Researcher: What surface does this nanobody cover on its target, a DUF4280 domain-containing protein from Clostridium?

Target: MGVEYIVRGAVMCCSCGSCPSNIKIPISHGSYVDNVPILNKTDNTTANISTFGICILTEKPCVVSPGQWTDVQEDKLISGNPALTTNSIMFTNCGGIIRFITSGQ

Starting nanobody: QVQLQESGGGLVQAGGSLRLSCAASGSTEIIYEMGWYRQAPGKEREFVATILLLGTTKYADSVKGRFTISRDNAKNTVYLQMNSLKPEDTAVYYCAVRAFTPRPPRDLVDYWGQGTQVTVSS

The predicted pose of the binder on its target:
């Protein structure tokens, strides 16, 4: 998959999560690809990122403590903040890694 | 639809080694999890090892330290290196994967291989 902007519904996985999860954006920033909202670096809260099922190592619910997005597209601003792409990653505050599997497109 | 092709089974002496392979093909689906299960005669199918897309692994207690799972994401292939084999490792080994399409609906679907026989003689 080439590098693409992330839109609502992009599939993510956590490093130890039993299931992938779709990224959410309850309120659009106002930019769209084919009428689907584009996400930016500020989309780093529990409103955007939910559970990844069970952590396969602990066998307990995979509860996300979101951190900050990195490897964002700095030269493409969505409502003043860099866009997320399929290259973007997050190190969670509990030591996990979140990556995009699809762009949502 | 994902197709699975297993290889590497056979007959080996106790203490020996085998390397199983399973290639996933025939689909645009994304292979999220790849793993191995086994079933000995008269027993239930049991978990052996699994590896997630980002590389996290898990092993059954009975194989830890002896078996190593790995995957090559470019080839959509999972491997099981089985060392220090024991007669109780004798079973049909099944490749299993969980996959989803990159487009809606993105349901996770499980696929199973047809199995490869591993026989460990004393």
């Amino acid at each position: 998959m080439g590098v693409e902007y992330i839109v609502r519904g992009a599939v993510m996985c956590c490093s130890c999560g039993s299931c992938p999860s779709n990224i959410k954006i309850p309120i659009s920033h106002g930019s769209y690809v084919d009428n689907v909202p584009i996400l930016n670096k500020t989309d780093n809260t529990t409103a955007n990122i939910s559970t990844f099922g069970i952590c396969i190592l602990t066998e307990k619910p995979c509860v996300v403590s979101p951190g900050q997005w990195t490897d964002v597209q700095e030269d493409k601003l969505i409502s003043g903040n860099p866009a997320l792409t399929t290259n973007s990653i997050m190190f969670t505050n509990c030591g996990g890694i979140i990556r995009f599997i699809t762009s949502g497109q | 639809q994902v197709q699975l092709q297993e290889s590497g089974g056979g007959l080996v002496q106790a203490g020996g080694s085998l390397r199983l392979s399973c290639a996933a093909s025939g689909s645009t689906e994304i292979i999220y999890e790849m793993g191995w299960y086994r079933q000995a005669p008269g027993k239930e199918r049991e978990f052996v090892a699994t590896i997630l897309l980002l590389g996290t692994t898990k092993y059954a207690d009975s194989v830890k330290g002896r078996f190593t799972i790995s995957r090559d994401n470019a080839k959509n292939t999972v491997y099981l290196q089985m060392n220090s084999l024991k007669p109780e490792d004798t079973a049909v080994y099944y490749c299993a994967v969980r996959a989803f399409t990159p487009r809606p609906p993105r349901d996770l679907v499980d696929y199973w291989g047809q199995g490869t026989q591993v026989t460990v003689s004393s």

Modeller: It covers a cysteine-rich stretch from Val11 to Pro20, the strand carrying Arg99 and Ile101, and a loop bearing Ile56, Leu57 and Glu59. Numbering is sequential along each chain, with no antibody scheme. All structures and outcomes here come from predicted interfaces, not measurements. Each trial is compared with the baseline, the best design so far, and only improvements carry forward.

Researcher: If we make L54F, do we lose affinity?

Modeller: Yes, predicted affinity falls. The binder's Leu54, in CDR2, rests against the target's Cys13, Ser15 and Arg99. With phenylalanine, the binder has no reliable placement. The ring may be awkward to accommodate, but the contacts establish no cause.

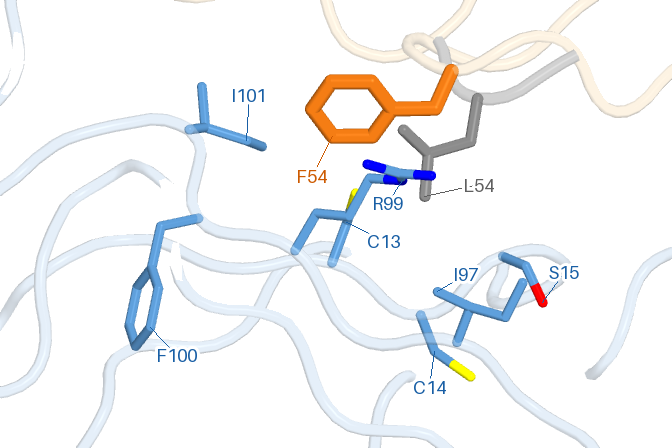
L54F near target Cys13, Ser15 and Arg99, with the old side chain gray, the new one orange and target residues blue. Only one of the repeated predictions is pictured each time, with dashes for its possible hydrogen bonds; the text goes by what most predictions agree on, which may be fewer bonds.

Researcher: Does the Y32V+R98G variant bind more tightly than the baseline?

Modeller: No, predicted binding is far weaker. The binder's Tyr32, in CDR1, lies against target Cys13, Ser18, Cys19, Pro20 and Ile101 and hydrogen-bonds to the Gly17 backbone. Its Arg98, in CDR3, only grazes target Ser18. The variant's position is uncertain. Losing the tyrosine looks costlier, but this trial cannot separate the mutations.

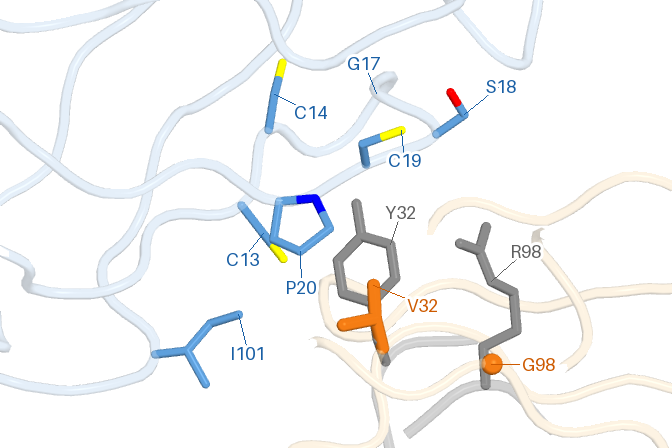
Y32V+R98G, with target Cys13, Gly17, Ser18, Pro20 and Ile101.

Researcher: Does the R103S variant bind less well than the baseline?

Modeller: No, about as well in the prediction. Neither arginine nor serine at this CDR3 position keeps a steady hold on the target, which may be why the exchange matters little. The baseline stays.

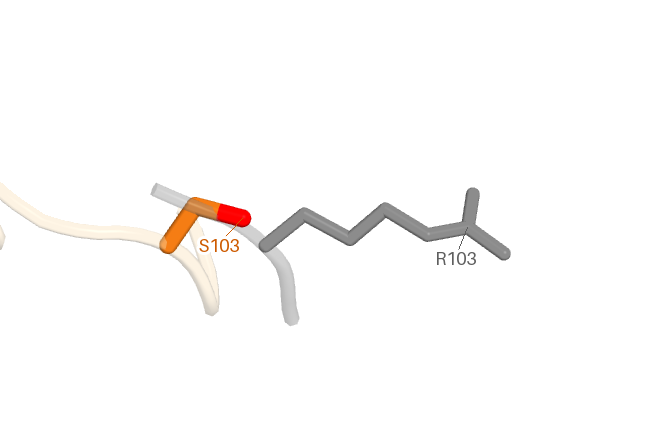
R103S, with no target residue close enough to draw.

Researcher: Tell me what L54F+R103S does to affinity.

Modeller: It raises predicted affinity, and the pair becomes the baseline. The binder's Phe54 meets target Cys13 and Arg99, giving up leucine's contact with Ser15, while its Ser103 stays clear of the target. An aromatic face can suit sulfur and an arginine side chain. Yet neither mutation helps alone, and the contacts do not explain why they help together.

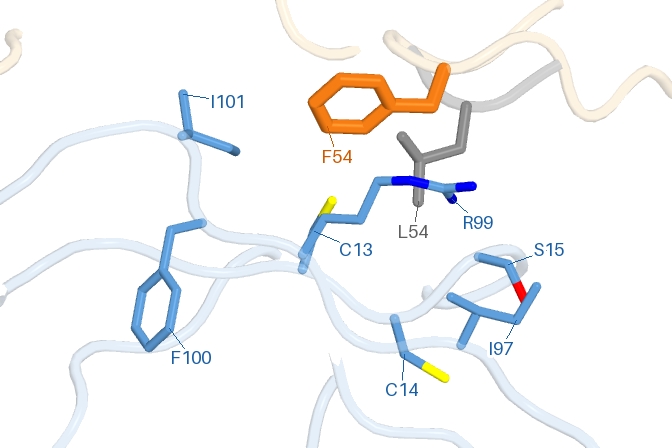
L54F near target Cys13, Ser15 and Arg99.

Researcher: If we make Y32K, do we lose affinity?

Modeller: Yes, predicted affinity drops sharply. The binder's Tyr32 spans target Cys13, Cys19, Pro20 and Ile101 while bonding to the Gly17 backbone. With lysine, no dependable arrangement emerges. A flexible, charged chain probably makes a poor substitute for a flat ring on this largely nonpolar patch.

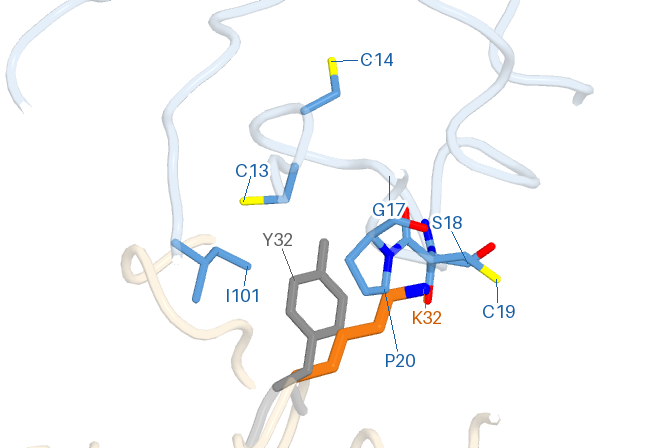
Y32K laid onto the earlier design's pose, near target Cys13, Gly17, Pro20 and Ile101.

Researcher: Does the T56D variant bind more tightly than the baseline?

Modeller: No, modelled binding is much weaker. The binder's Thr56, in CDR2, hydrogen-bonds to the target's Ser15 backbone and nestles against its Cys16, Ile56 and Leu57. The aspartate variant cannot be placed with confidence. Aspartate lacks threonine's methyl and donor hydroxyl, and would probably bury a charge among nonpolar neighbours.

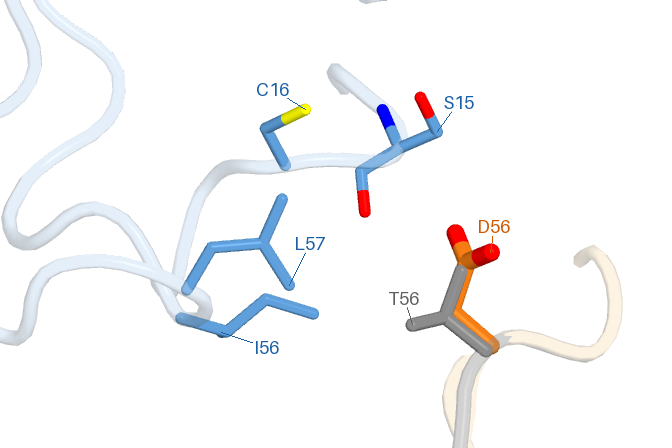
T56D beside target Ser15, Cys16, Ile56 and Leu57.

Researcher: Does the R98K variant bind less well than the baseline?

Modeller: No, it is predicted to bind better, and Lys98 joins the baseline. The binder's Arg98 has been donating a hydrogen bond to the target's Ser18 backbone, whereas lysine keeps the positive charge but makes no lasting contact. That bond seems dispensable, though its loss does not explain the gain.

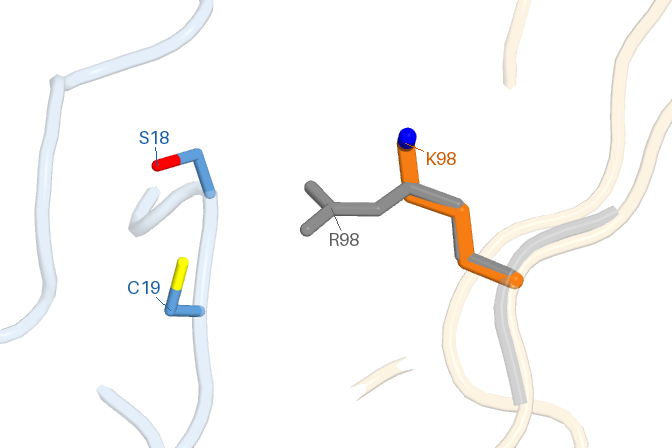
R98K near target Ser18 and Cys19.

Researcher: Tell me what Y32L does to affinity.

Modeller: It greatly lowers predicted affinity and leaves the binder's position unresolved. Leucine is hydrophobic, but it lacks tyrosine's breadth across target Cys13, Pro20 and Ile101, and its side chain cannot bond to the Gly17 backbone. Nonpolar character alone appears insufficient.

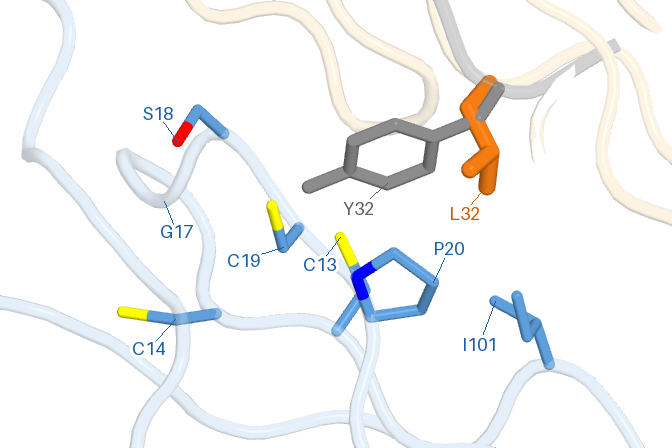
Y32L near target Cys13, Gly17, Pro20 and Ile101.

Researcher: If we make L108F, do we lose affinity?

Modeller: Yes, predicted affinity falls. The binder's Leu108, in CDR3, leans on target Cys19 and Pro20, and phenylalanine touches the same residues. The extra bulk reaches nothing new, but the contacts give no clear reason for the loss.

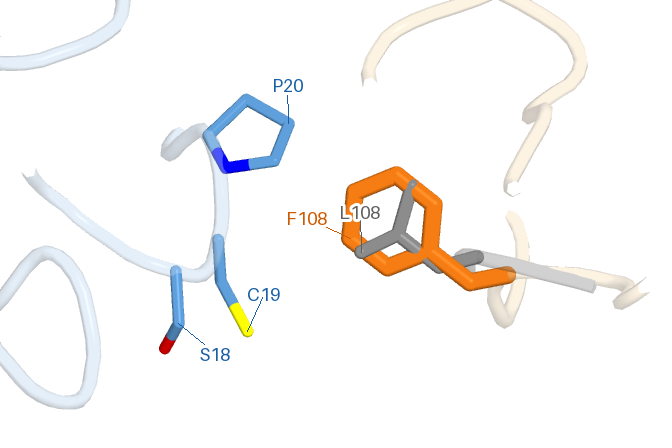
L108F beside target Ser18, Cys19 and Pro20.

Researcher: Does the L108E variant bind more tightly than the baseline?

Modeller: No, predicted binding is weaker. Glutamate lets go of target Cys19 and Pro20, which offer its charge no partner. Other contacts shift too: the binder's Phe100 trades target Val11 and Ile101 for Cys19, and the binder's Arg106 leaves Val11 while its Ile30 picks it up. Leucine may help hold CDR3 in position.

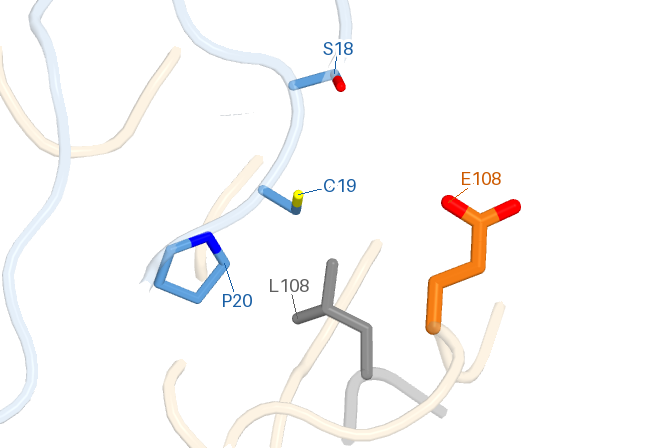
L108E beside target Ser18, Cys19 and Pro20.

Researcher: Does the Y32R variant bind less well than the baseline?

Modeller: Yes, far less well in the prediction, with no trustworthy docking position. Arginine has a flat end and can donate hydrogen bonds, but it brings charge and flexibility where tyrosine covers target Cys13, Cys19, Pro20 and Ile101. That probably mismatches the patch, as lysine seems to.

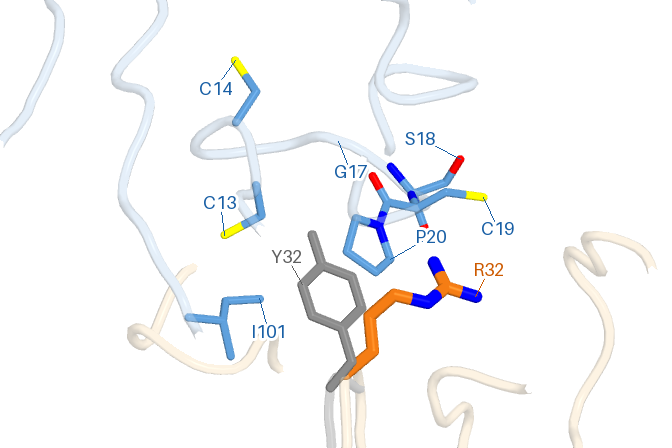
Y32R laid onto the earlier design's pose, near target Cys13, Gly17, Pro20 and Ile101.

Researcher: Tell me what T57F+P102E does to affinity.

Modeller: It leaves predicted affinity essentially unchanged, so neither mutation is kept. In CDR2, the binder's residue 57 only brushes target Leu57 before and after. In CDR3, Glu102 meets target Thr102 more fully than proline does, while the binder's Lys58 loses its packing against target Ile56. These shifts may cancel, or each may matter little.

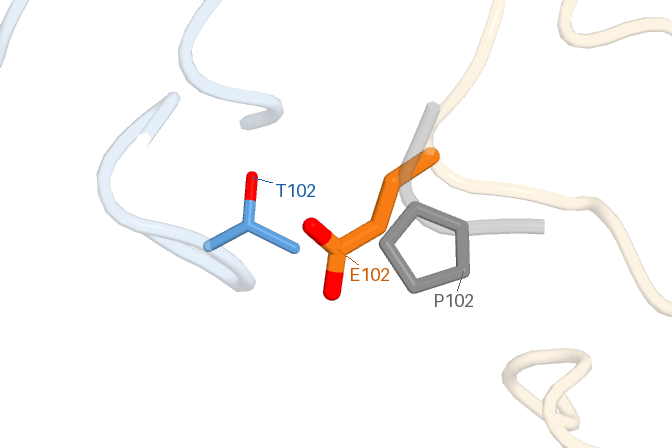
P102E beside target Thr102.

Researcher: If we make Y32I, do we lose affinity?

Modeller: Yes, the predicted loss is large, and the binder finds no convincing placement. Isoleucine branches close to the backbone and has no hydroxyl. Like leucine, it probably cannot reproduce tyrosine's coverage of the target's Cys13, Pro20 and Ile101, or its bond to Gly17.

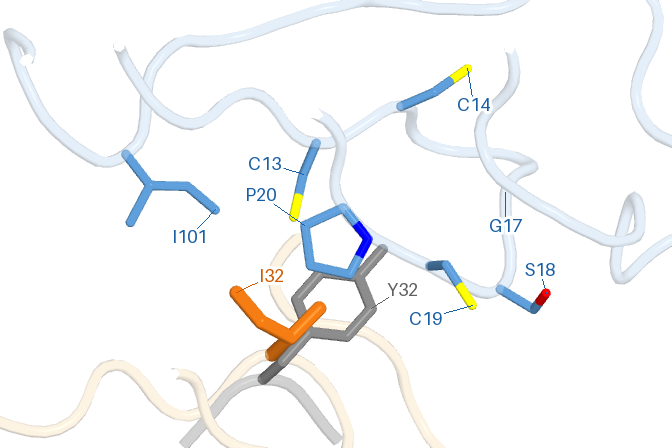
Y32I near target Cys13, Gly17, Pro20 and Ile101.

Researcher: Does the R106Q variant bind more tightly than the baseline?

Modeller: Yes, it is predicted to bind more tightly, and Gln106 enters the baseline. The binder's Arg106, in CDR3, hydrogen-bonds to the target's Gly9 backbone and lies against Val11. Glutamine only skims those residues and target Asn22. A shorter, neutral side chain may be easier to accommodate, but these lighter contacts do not account for the gain.

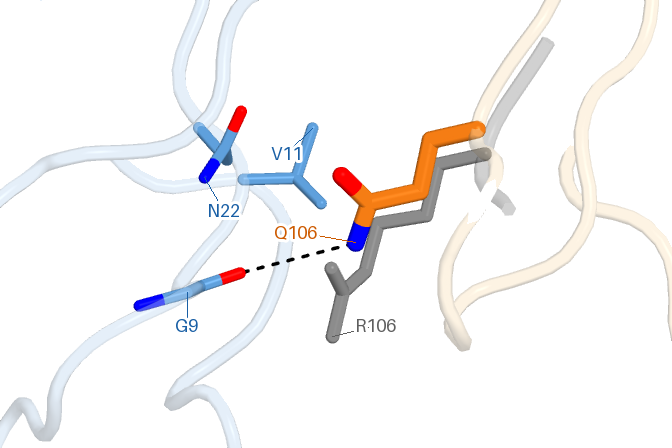
R106Q near target Gly9, Val11 and Asn22.

Researcher: Does the F54T variant bind less well than the baseline?

Modeller: Yes, modelled binding is much weaker, and the arrangement becomes uncertain. In this baseline, the binder's Phe54 covers target Cys13, Arg99 and Ile101. Threonine is smaller and more polar than either phenylalanine or the original leucine, and probably leaves that surface poorly filled.

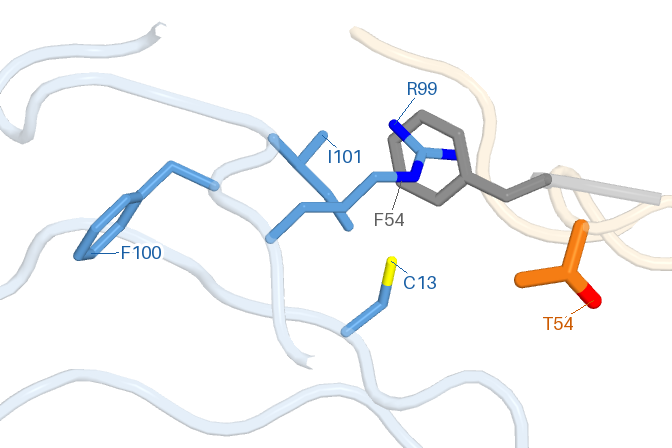
F54T near target Cys13, Arg99 and Ile101.

Researcher: Tell me what L108F does to affinity on this baseline.

Modeller: It lowers predicted affinity again. Leucine touches target Cys19 and Pro20, whereas phenylalanine now keeps only Pro20. Losing on both backgrounds suggests that a rigid ring fits this spot less well than leucine's branched tip.

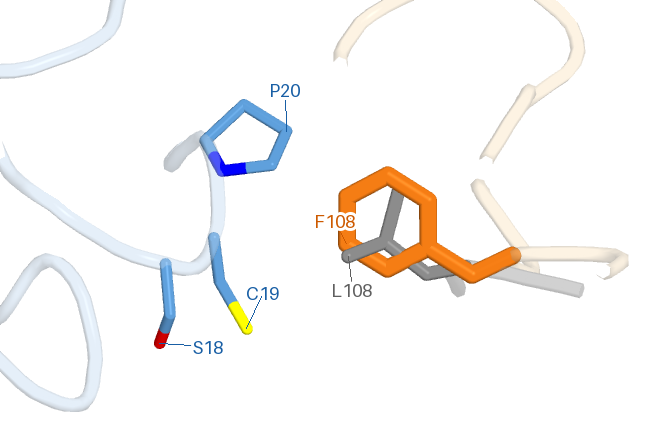
L108F beside target Ser18, Cys19 and Pro20.

Researcher: If we make L52F, do we lose affinity?

Modeller: Yes, predicted affinity falls steeply. The binder's Leu52, in CDR2, sits against target Cys16 and Ile56. Phenylalanine keeps Ile56 but exchanges Cys16 for Ser18, and the binder's Thr56 loses its packing against target Cys16 and Leu57. The larger ring seems to disturb its neighbour's fit.

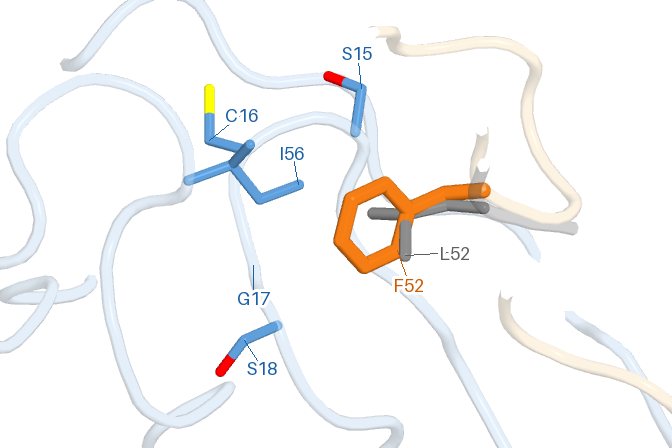
L52F near target Cys16, Ser18 and Ile56.

Researcher: Does the F54Y variant bind more tightly than the baseline?

Modeller: No, predicted binding is far weaker. Tyrosine retains target Cys13 and Arg99 but loses Ile101. Its only addition is a hydroxyl, which may crowd the site or be shielded from water without finding a partner.

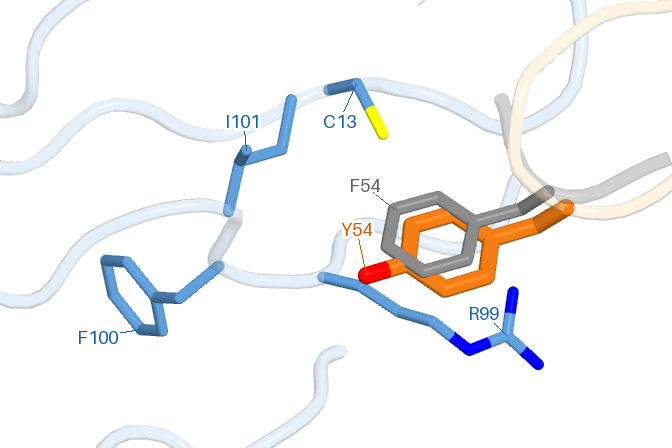
F54Y near target Cys13, Arg99 and Ile101.

Researcher: Does the P104R variant bind less well than the baseline?

Modeller: No, it is predicted to bind better, and Arg104 is kept. Neither residue at this CDR3 position steadily touches the target, but the neighbours change. The binder's Pro102 gains a backbone hydrogen bond to target Asn22, and its Pro105 settles against target Pro20 and Ser21, while its Leu108 releases Pro20. Removing proline's backbone constraint may let the loop reseat.

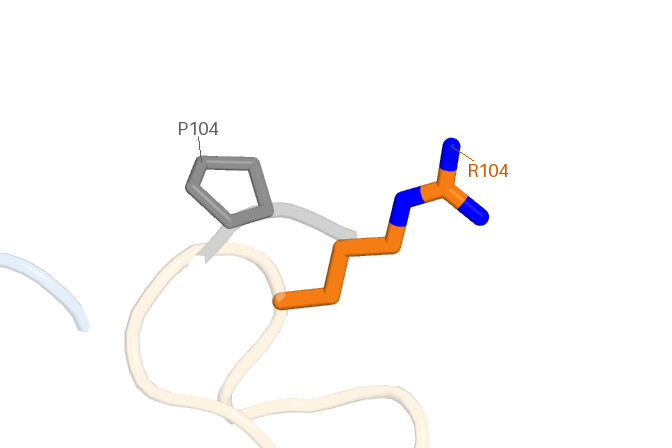
P104R, with the old binder laid onto the new pose and no target residue close enough to draw.

Researcher: Which design is best overall?

Modeller: The one carrying L54F+R98K+R103S+P104R+R106Q. It is predicted to bind far better than the start, with a confidently modelled interface. Its Gln106 now touches target Cys19 and hydrogen-bonds to the backbones of Pro20 and Thr51.

Final nanobody: QVQLQESGGGLVQAGGSLRLSCAASGSTEIIYEMGWYRQAPGKEREFVATILLFGTTKYADSVKGRFTISRDNAKNTVYLQMNSLKPEDTAVYYCAVKAFTPSRPQDLVDYWGQGTQVTVSS

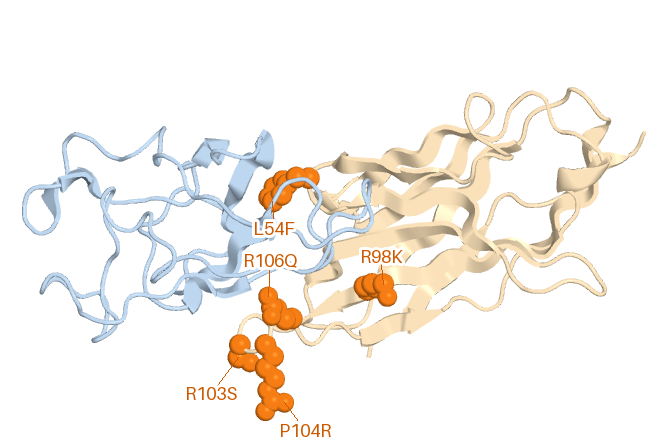
The final complex, with the target pale blue, the binder pale orange and side chains that differ from the start as orange spheres.

Researcher: What does this target want from a binder?

Modeller: The predictions favor close nonpolar packing combined with hydrogen bonds to the target's backbone. On the binder, they favor Tyr32, whose ring covers the patch around target Cys13, Pro20 and Ile101 and which also bonds to Gly17. Aliphatic and positively charged replacements fare badly, and other aromatics are untested.

In CDR2, they favor compact Leu52 and small, neutral Thr56 against target Cys16, and disfavor a ring at 52 or a carboxylate at 56. Position 54 suits a sizeable side chain without a hydroxyl, with phenylalanine beating leucine only alongside R103S. The binder's Ile30, Leu53 and Phe100 against target Ile101, and its Lys58 salt bridge to target Glu59, are present at start and finish but are never mutated.

In CDR3, the predictions favor leucine at 108 over a ring or an acid, lysine at 98 and glutamine at 106 over arginine, and arginine over proline at 104, where the benefit seems to come through the loop's shape.